The target is an Archease domain-containing protein from unclassified Candidatus Omnitrophota.

Target sequence: MASRGYETFDHTADIGIRAWGGEFSEVFEEAAKALFSVIVDLETVTPRKQRSLEVSRDSGEELFLAWLKELLYVFDTERLVLCEFKVLDLSPTKLTAEVRGEPLDNKKHGLGREVKAVTHHQFKLVRDSSRYMAEVILDI

Starting minibinder sequence: GISVEIEEEEEDGEKVLYIKIKSDSDDADELISALFDAIDDYEEESDEEYYVIGWRYKKEKKDGVYYLYAKVYPR

All structures and binding outcomes described here are computed predictions, and none has been measured.

## Design 1

What does S33T/D37N do in the binder's first helix?

Result: Predicted affinity is about the same, so the starting design remains the parent. T33 gains a hydrogen bond to target Y132, while N37 replaces a salt bridge to target R127 with a hydrogen bond. The gain and loss may offset each other.

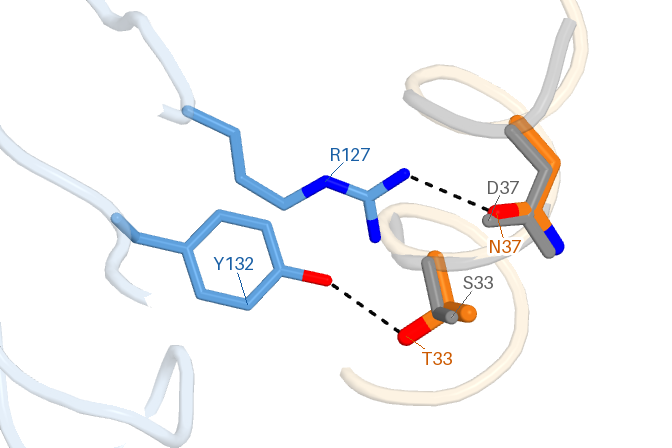
S33T/D37N beside target R127 and Y132, with old side chains gray, new ones orange and target residues blue. Here and below, any dashes link polar atoms that lie close in one sampled model; a bond that most other predictions lack is treated as absent in the text.

## Design 2

How does the binder fare with A28E/G54S?

Result: Predicted affinity is much higher, and this becomes the parent. In the helix, A28 lies against target L90 and S91, whereas the longer E28 reaches target F24, S91 and P92. In the third strand, S54 rests on target E61, which glycine only grazed, and binder W55 gains a backbone hydrogen bond to that residue. Fuller packing at either site could explain the gain.

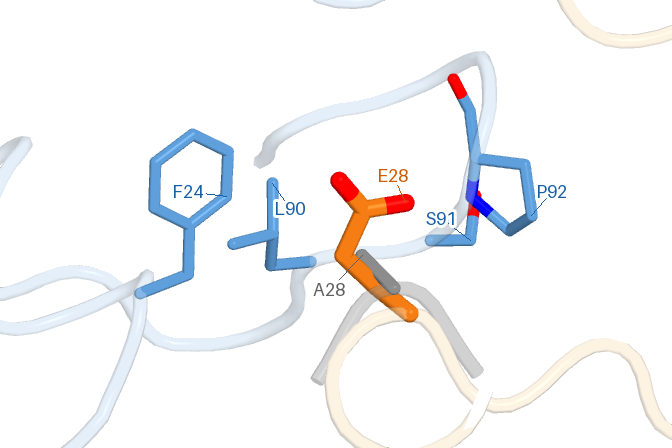
A28E with target F24, L90, S91 and P92.

## Design 3

What happens with the helix mutations D29Q/I32M?

Result: Predicted affinity falls far below the parent's, and neither mutation is kept. In the parent, D29 brushes target F24 and Y132, and I32 sits against that tyrosine. The variant cannot be placed reliably on the target, so its contacts offer no explanation.

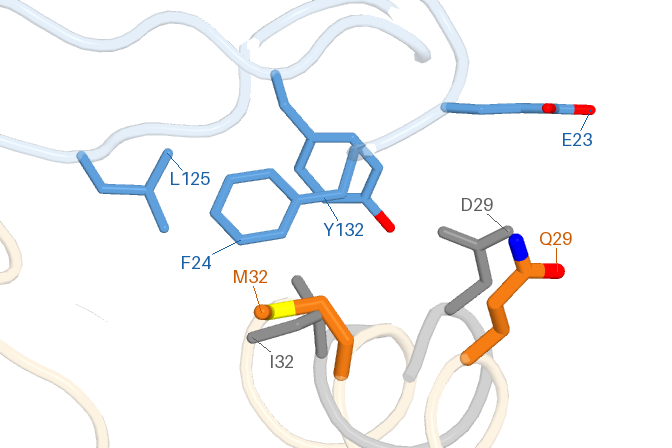
D29Q/I32M overlaid on the parent's pose, near target E23, F24, L125 and Y132.

## Design 4

What follows from D26R/L31D, in a binder loop and the adjoining helix?

Result: Predicted affinity is much lower, and the parent stays. Neither original residue holds a lasting target contact, and no dependable binding arrangement emerges. Reversing one charge and putting another in place of leucine might disturb the binder itself.

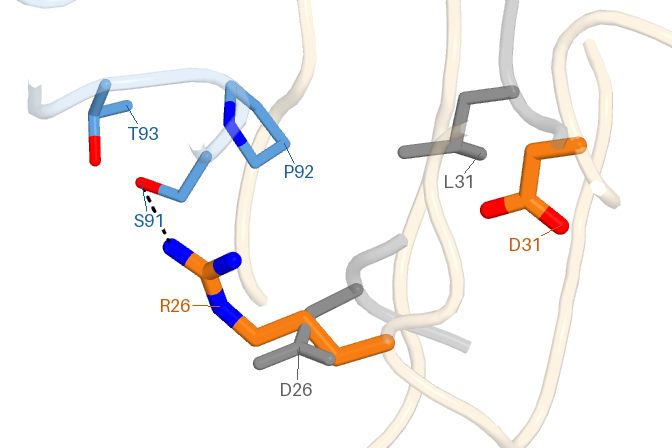
D26R/L31D near target S91, P92 and T93.

## Design 5

How does E28R/L31Q compare with the parent?

Result: Its predicted affinity is far lower, so it is set aside. The parent's E28 fits against target F24, S91 and P92, but the variant's placement is uncertain. Arginine may suit that patch poorly, or the helix may need leucine at 31 despite its lack of a stable target contact.

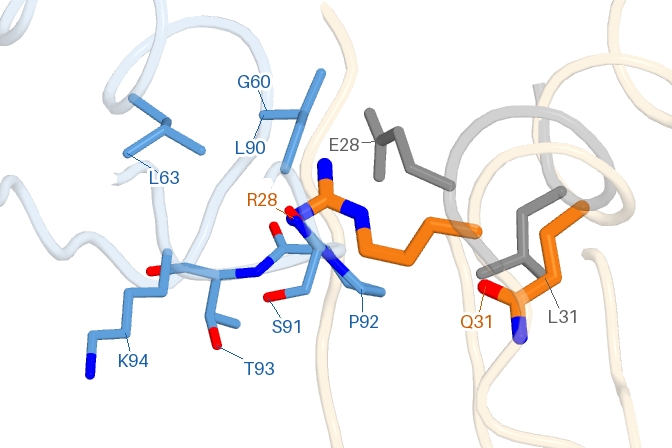
E28R/L31Q superimposed on the parent's pose, with target residues including L90, S91, P92 and T93.

## Design 6

What if both the helix and the third strand receive phenylalanine, through L31F/Y57F?

Result: Predicted affinity is much lower, leaving the parent in place. Binder Y57 normally leans on target P92, and the variant has no clear docking position. Every replacement of binder L31 so far accompanies a large loss, which suggests a structural role, though none is tested alone.

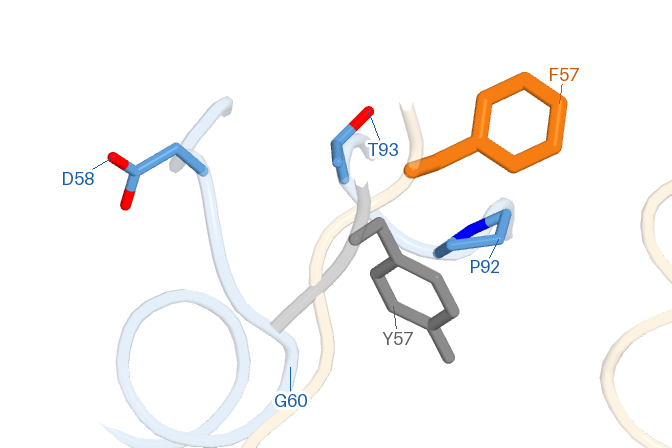
Y57F among target D58, G60, P92 and T93.

## Design 7

What is the effect of E28A/V52K?

Result: The pair gives far lower predicted affinity and is dropped. The parent's V52 packs against target L125 and shares a backbone hydrogen bond with it, while the variant yields no trustworthy complex. Alanine gives up the reach of E28, but the starting design docks with it, so a charged lysine beside the target's leucine is a plausible further cost.

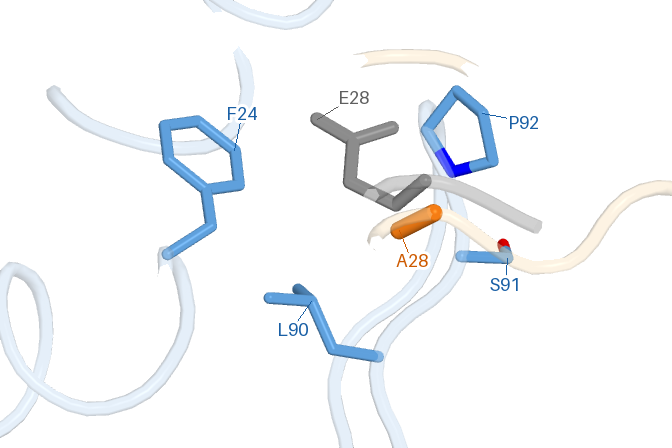
E28A beside target F24, L90, S91 and P92.

## Design 8

What do the helix methionines of E28M/I32M change?

Result: Predicted affinity is higher, making this the new parent. M28 keeps the contacts with target F24, S91 and P92 and adds L90. M32 retains target Y132 and also reaches F24. Flexible, nonpolar side chains seem to suit this largely hydrophobic patch, although the credit cannot be divided between them.

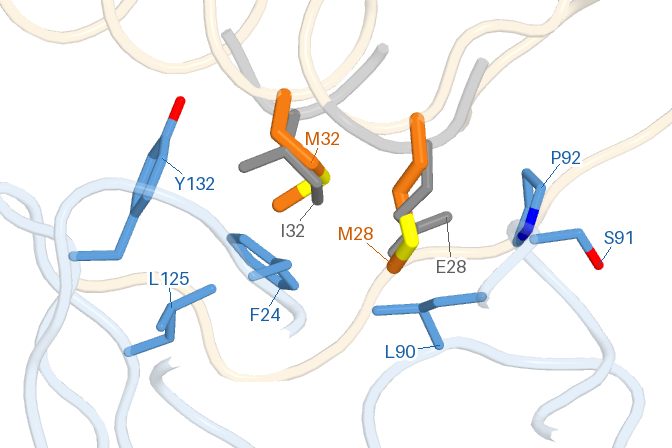
E28M/I32M with target F24, L90, S91, P92, L125 and Y132.

## Design 9

How does the helix respond to swapping acids for amides in D37Q/D40N?

Result: Predicted affinity is lower, and the aspartates stay. Binder D37 and D40 each form a salt bridge with target R127, whereas neither amide keeps a consistent target contact. The arginine probably favors negative charge over side chains that are merely polar.

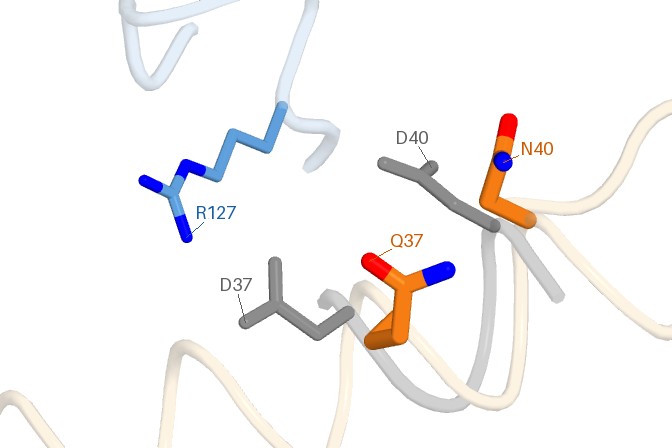
D37Q/D40N beside target R127.

## Design 10

What comes of combining D40Q/V52Q/W55L?

Result: This design has much lower predicted affinity and is not kept. Binder W55 spans target F24, G60, E61, F123 and L125, with backbone hydrogen bonds to G60 and E61, but leucine retains only the L125 contact. Q52 loses the backbone pairing with target L125 and lies against K124 and V126 instead. The salt bridges to target R127 also disappear, so several losses probably contribute.

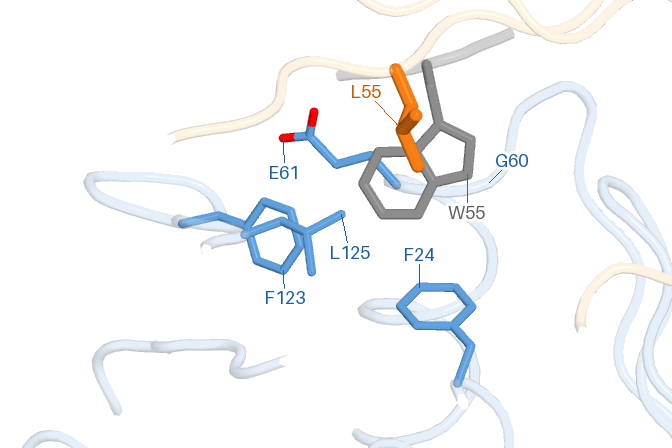
W55L amid target F24, G60, E61, F123 and L125.

## Design 11

Where does D29Q/S46T/I53V leave the binder?

Result: Predicted affinity is higher, and all three mutations pass into the new parent. D29 sits near the like-charged target E23, whereas neutral Q29 packs against it and hydrogen bonds to the backbone of target G22. Relief of repulsion is the likeliest reason, though it is not isolated: binder position 46 still has no regular target contact, and 53 still only skims target E61 and F123. Q29 and M32 also occur together in design 3, alongside E28, so their effect appears to depend on the surrounding sequence.

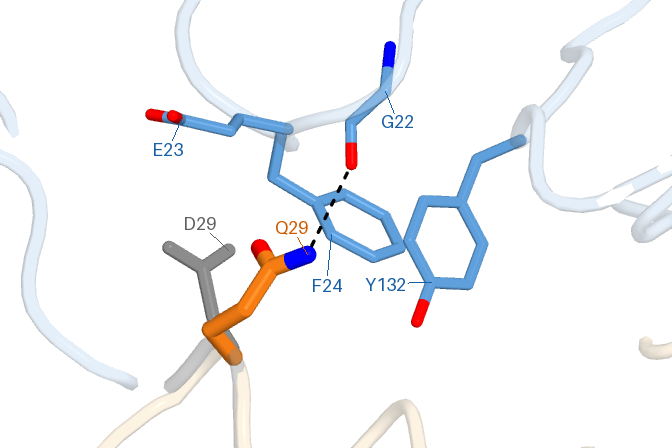
D29Q with target G22, E23, F24 and Y132.

## Design 12

What difference does D26P/K59E make?

Result: Predicted affinity is essentially unchanged, and the parent is retained. Proline removes the loop's faint contact with target P92, and binder position 59, in the third strand, engages the target with neither charge. Both sites seem peripheral.

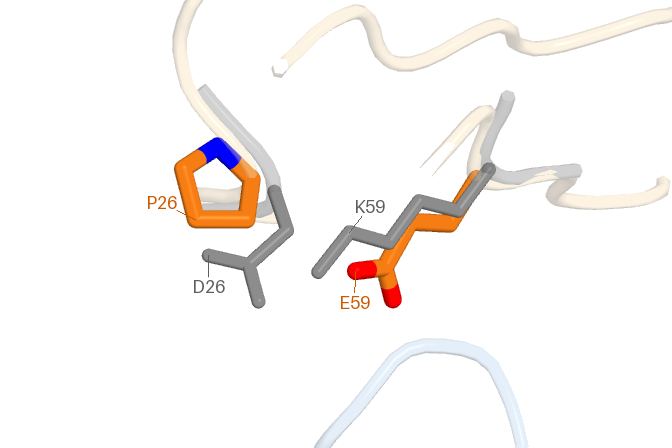
D26P/K59E, with no target residue close enough to be drawn.

## Design 13

How do the aromatic mutations F36W/R75F play out?

Result: They lower predicted affinity and are left behind. In the helix, W36 covers the same target residues as F36 (L125, V126, R127 and Y132) but loses the backbone hydrogen bond to R127. The terminal F75 settles on target V126, while binder V52 stops packing against target L125. The larger ring at 36 may nudge the interface out of alignment.

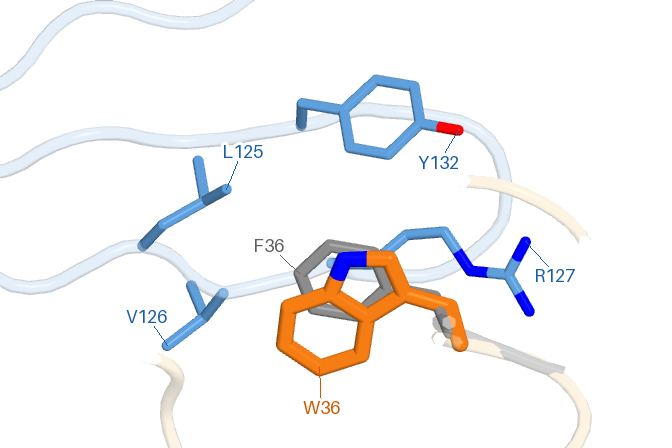
F36W against target L125, V126, R127 and Y132.

## Design 14

What happens when the binder carries D26E/F36R?

Result: Predicted affinity is far lower, so the parent stands. The variant finds no convincing position on the target. Since the loop mutation is conservative and D26 hardly meets target P92, the likelier cause is replacing the well-packed F36 ring with a positive charge next to target R127.

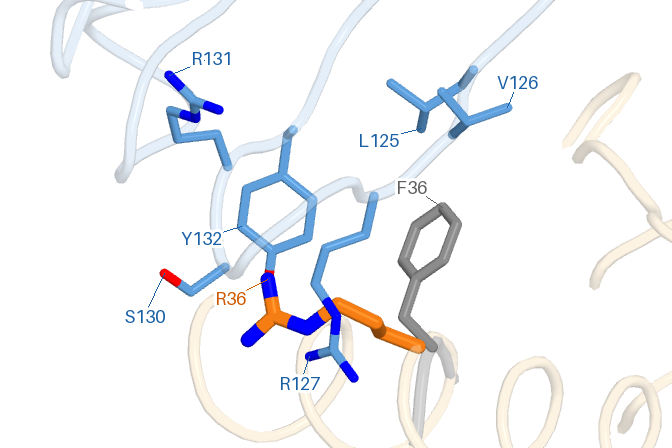
F36R overlaid on the parent's pose, with target residues including L125, V126, R127 and Y132.

## Design 15

What does Y50S/Y51G do to the third strand?

Result: Predicted affinity is much lower, and both tyrosines are retained. Y50 makes only light contact with target V126, but Y51 rests on target K124, a contact glycine loses. Farther along, binder S54 loses its packing against target E61, and W55 its hydrogen bond to that residue. Removing the rings and adding a flexible glycine may loosen the whole strand.

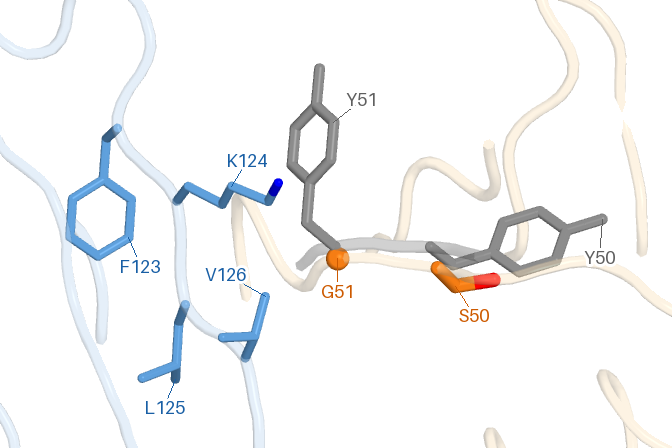
Y50S/Y51G alongside target F123, K124, L125 and V126.

## Design 16

How does M28L/V52F/W55K turn out?

Result: Predicted affinity ends up far lower, and the design is discarded. The binder shifts, with L28 touching target F28, L90, S91 and P92 and making a backbone hydrogen bond to L90. However, F52 loses the backbone pairing with target L125, and K55 holds none of tryptophan's contacts. New helix contacts apparently cannot make up for those the strand loses.

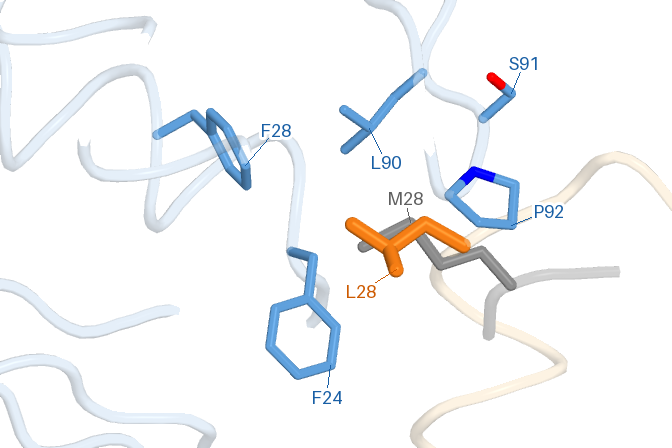
M28L near target F24, F28, L90, S91 and P92.

## Design 17

What is the outcome of M28V/Y57E?

Result: Predicted affinity stays roughly level, so the parent is unchanged. V28 preserves methionine's contacts with target F24, L90 and P92 and adds S91, while E57 lies on target P92 as tyrosine does. Both positions seem to allow some variety when their packing survives.

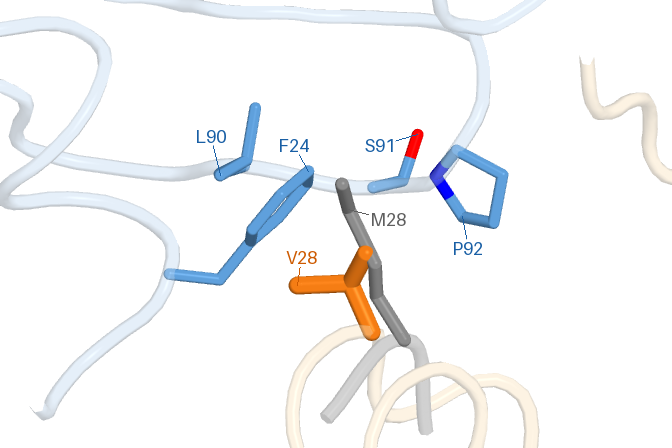
M28V with target F24, L90, S91 and P92.

## Design 18

What does the pairing F36W/R56I bring?

Result: Predicted affinity is much lower, and neither mutation is adopted. In the parent, F36 sits on target L125, V126, R127 and Y132, and R56 on target S59, but the variant's binding mode is unresolved. Tryptophan at 36 again accompanies a loss, and the larger drop than in design 13 may reflect the change at 56.

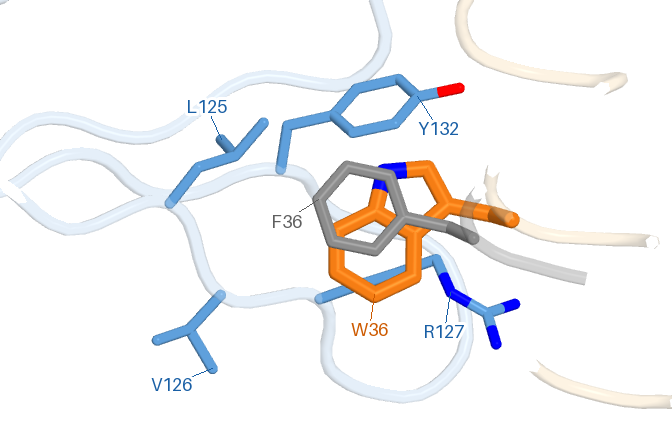
F36W beside target L125, V126, R127 and Y132.

## The overall picture

Which design comes out best?

Design 11 does, with far higher predicted affinity than the start and a confidently modelled interface. It carries A28M/D29Q/I32M/S46T/I53V/G54S.

Final sequence: GISVEIEEEEEDGEKVLYIKIKSDSDDMQELMSALFDAIDDYEEETDEEYYVVSWRYKKEKKDGVYYLYAKVYPR

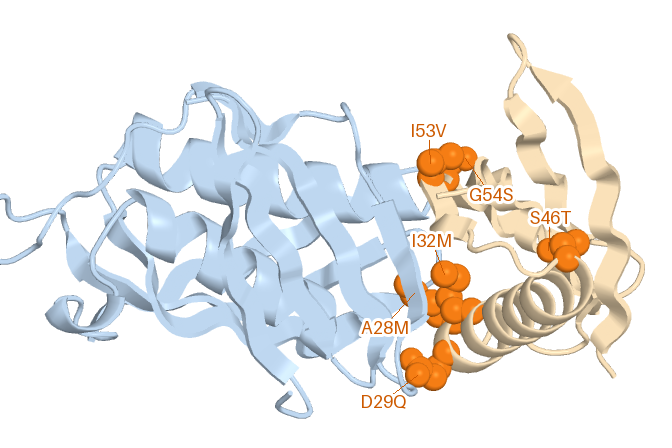
The final complex, with the target pale blue, the binder pale orange and side chains that differ from the start as orange spheres.

What does this target want from a binder?

Along the binder's helix, the predictions favor nonpolar side chains around target F24, L90 and P92: methionine or valine at 28, and methionine at 32. They also favor neutral Q29 beside target E23, phenylalanine at 36 against target L125 and Y132, and acidic D37 and D40 facing target R127.

On the third strand, they favor Y51 against target K124, V52 paired with the backbone of target L125, S54 on target E61, and the broad W55 across target G60, E61, F123 and L125. Binder R56 and position 57 extend the interface to target S59 and P92, with tyrosine or glutamate tolerated at 57.

The predictions argue against neutralizing both acids that face target R127, putting tryptophan or arginine at binder position 36, stripping the rings from binder Y50 and Y51, or replacing binder L31, V52 or W55. Because every design combines mutations, each single-position preference remains an inference.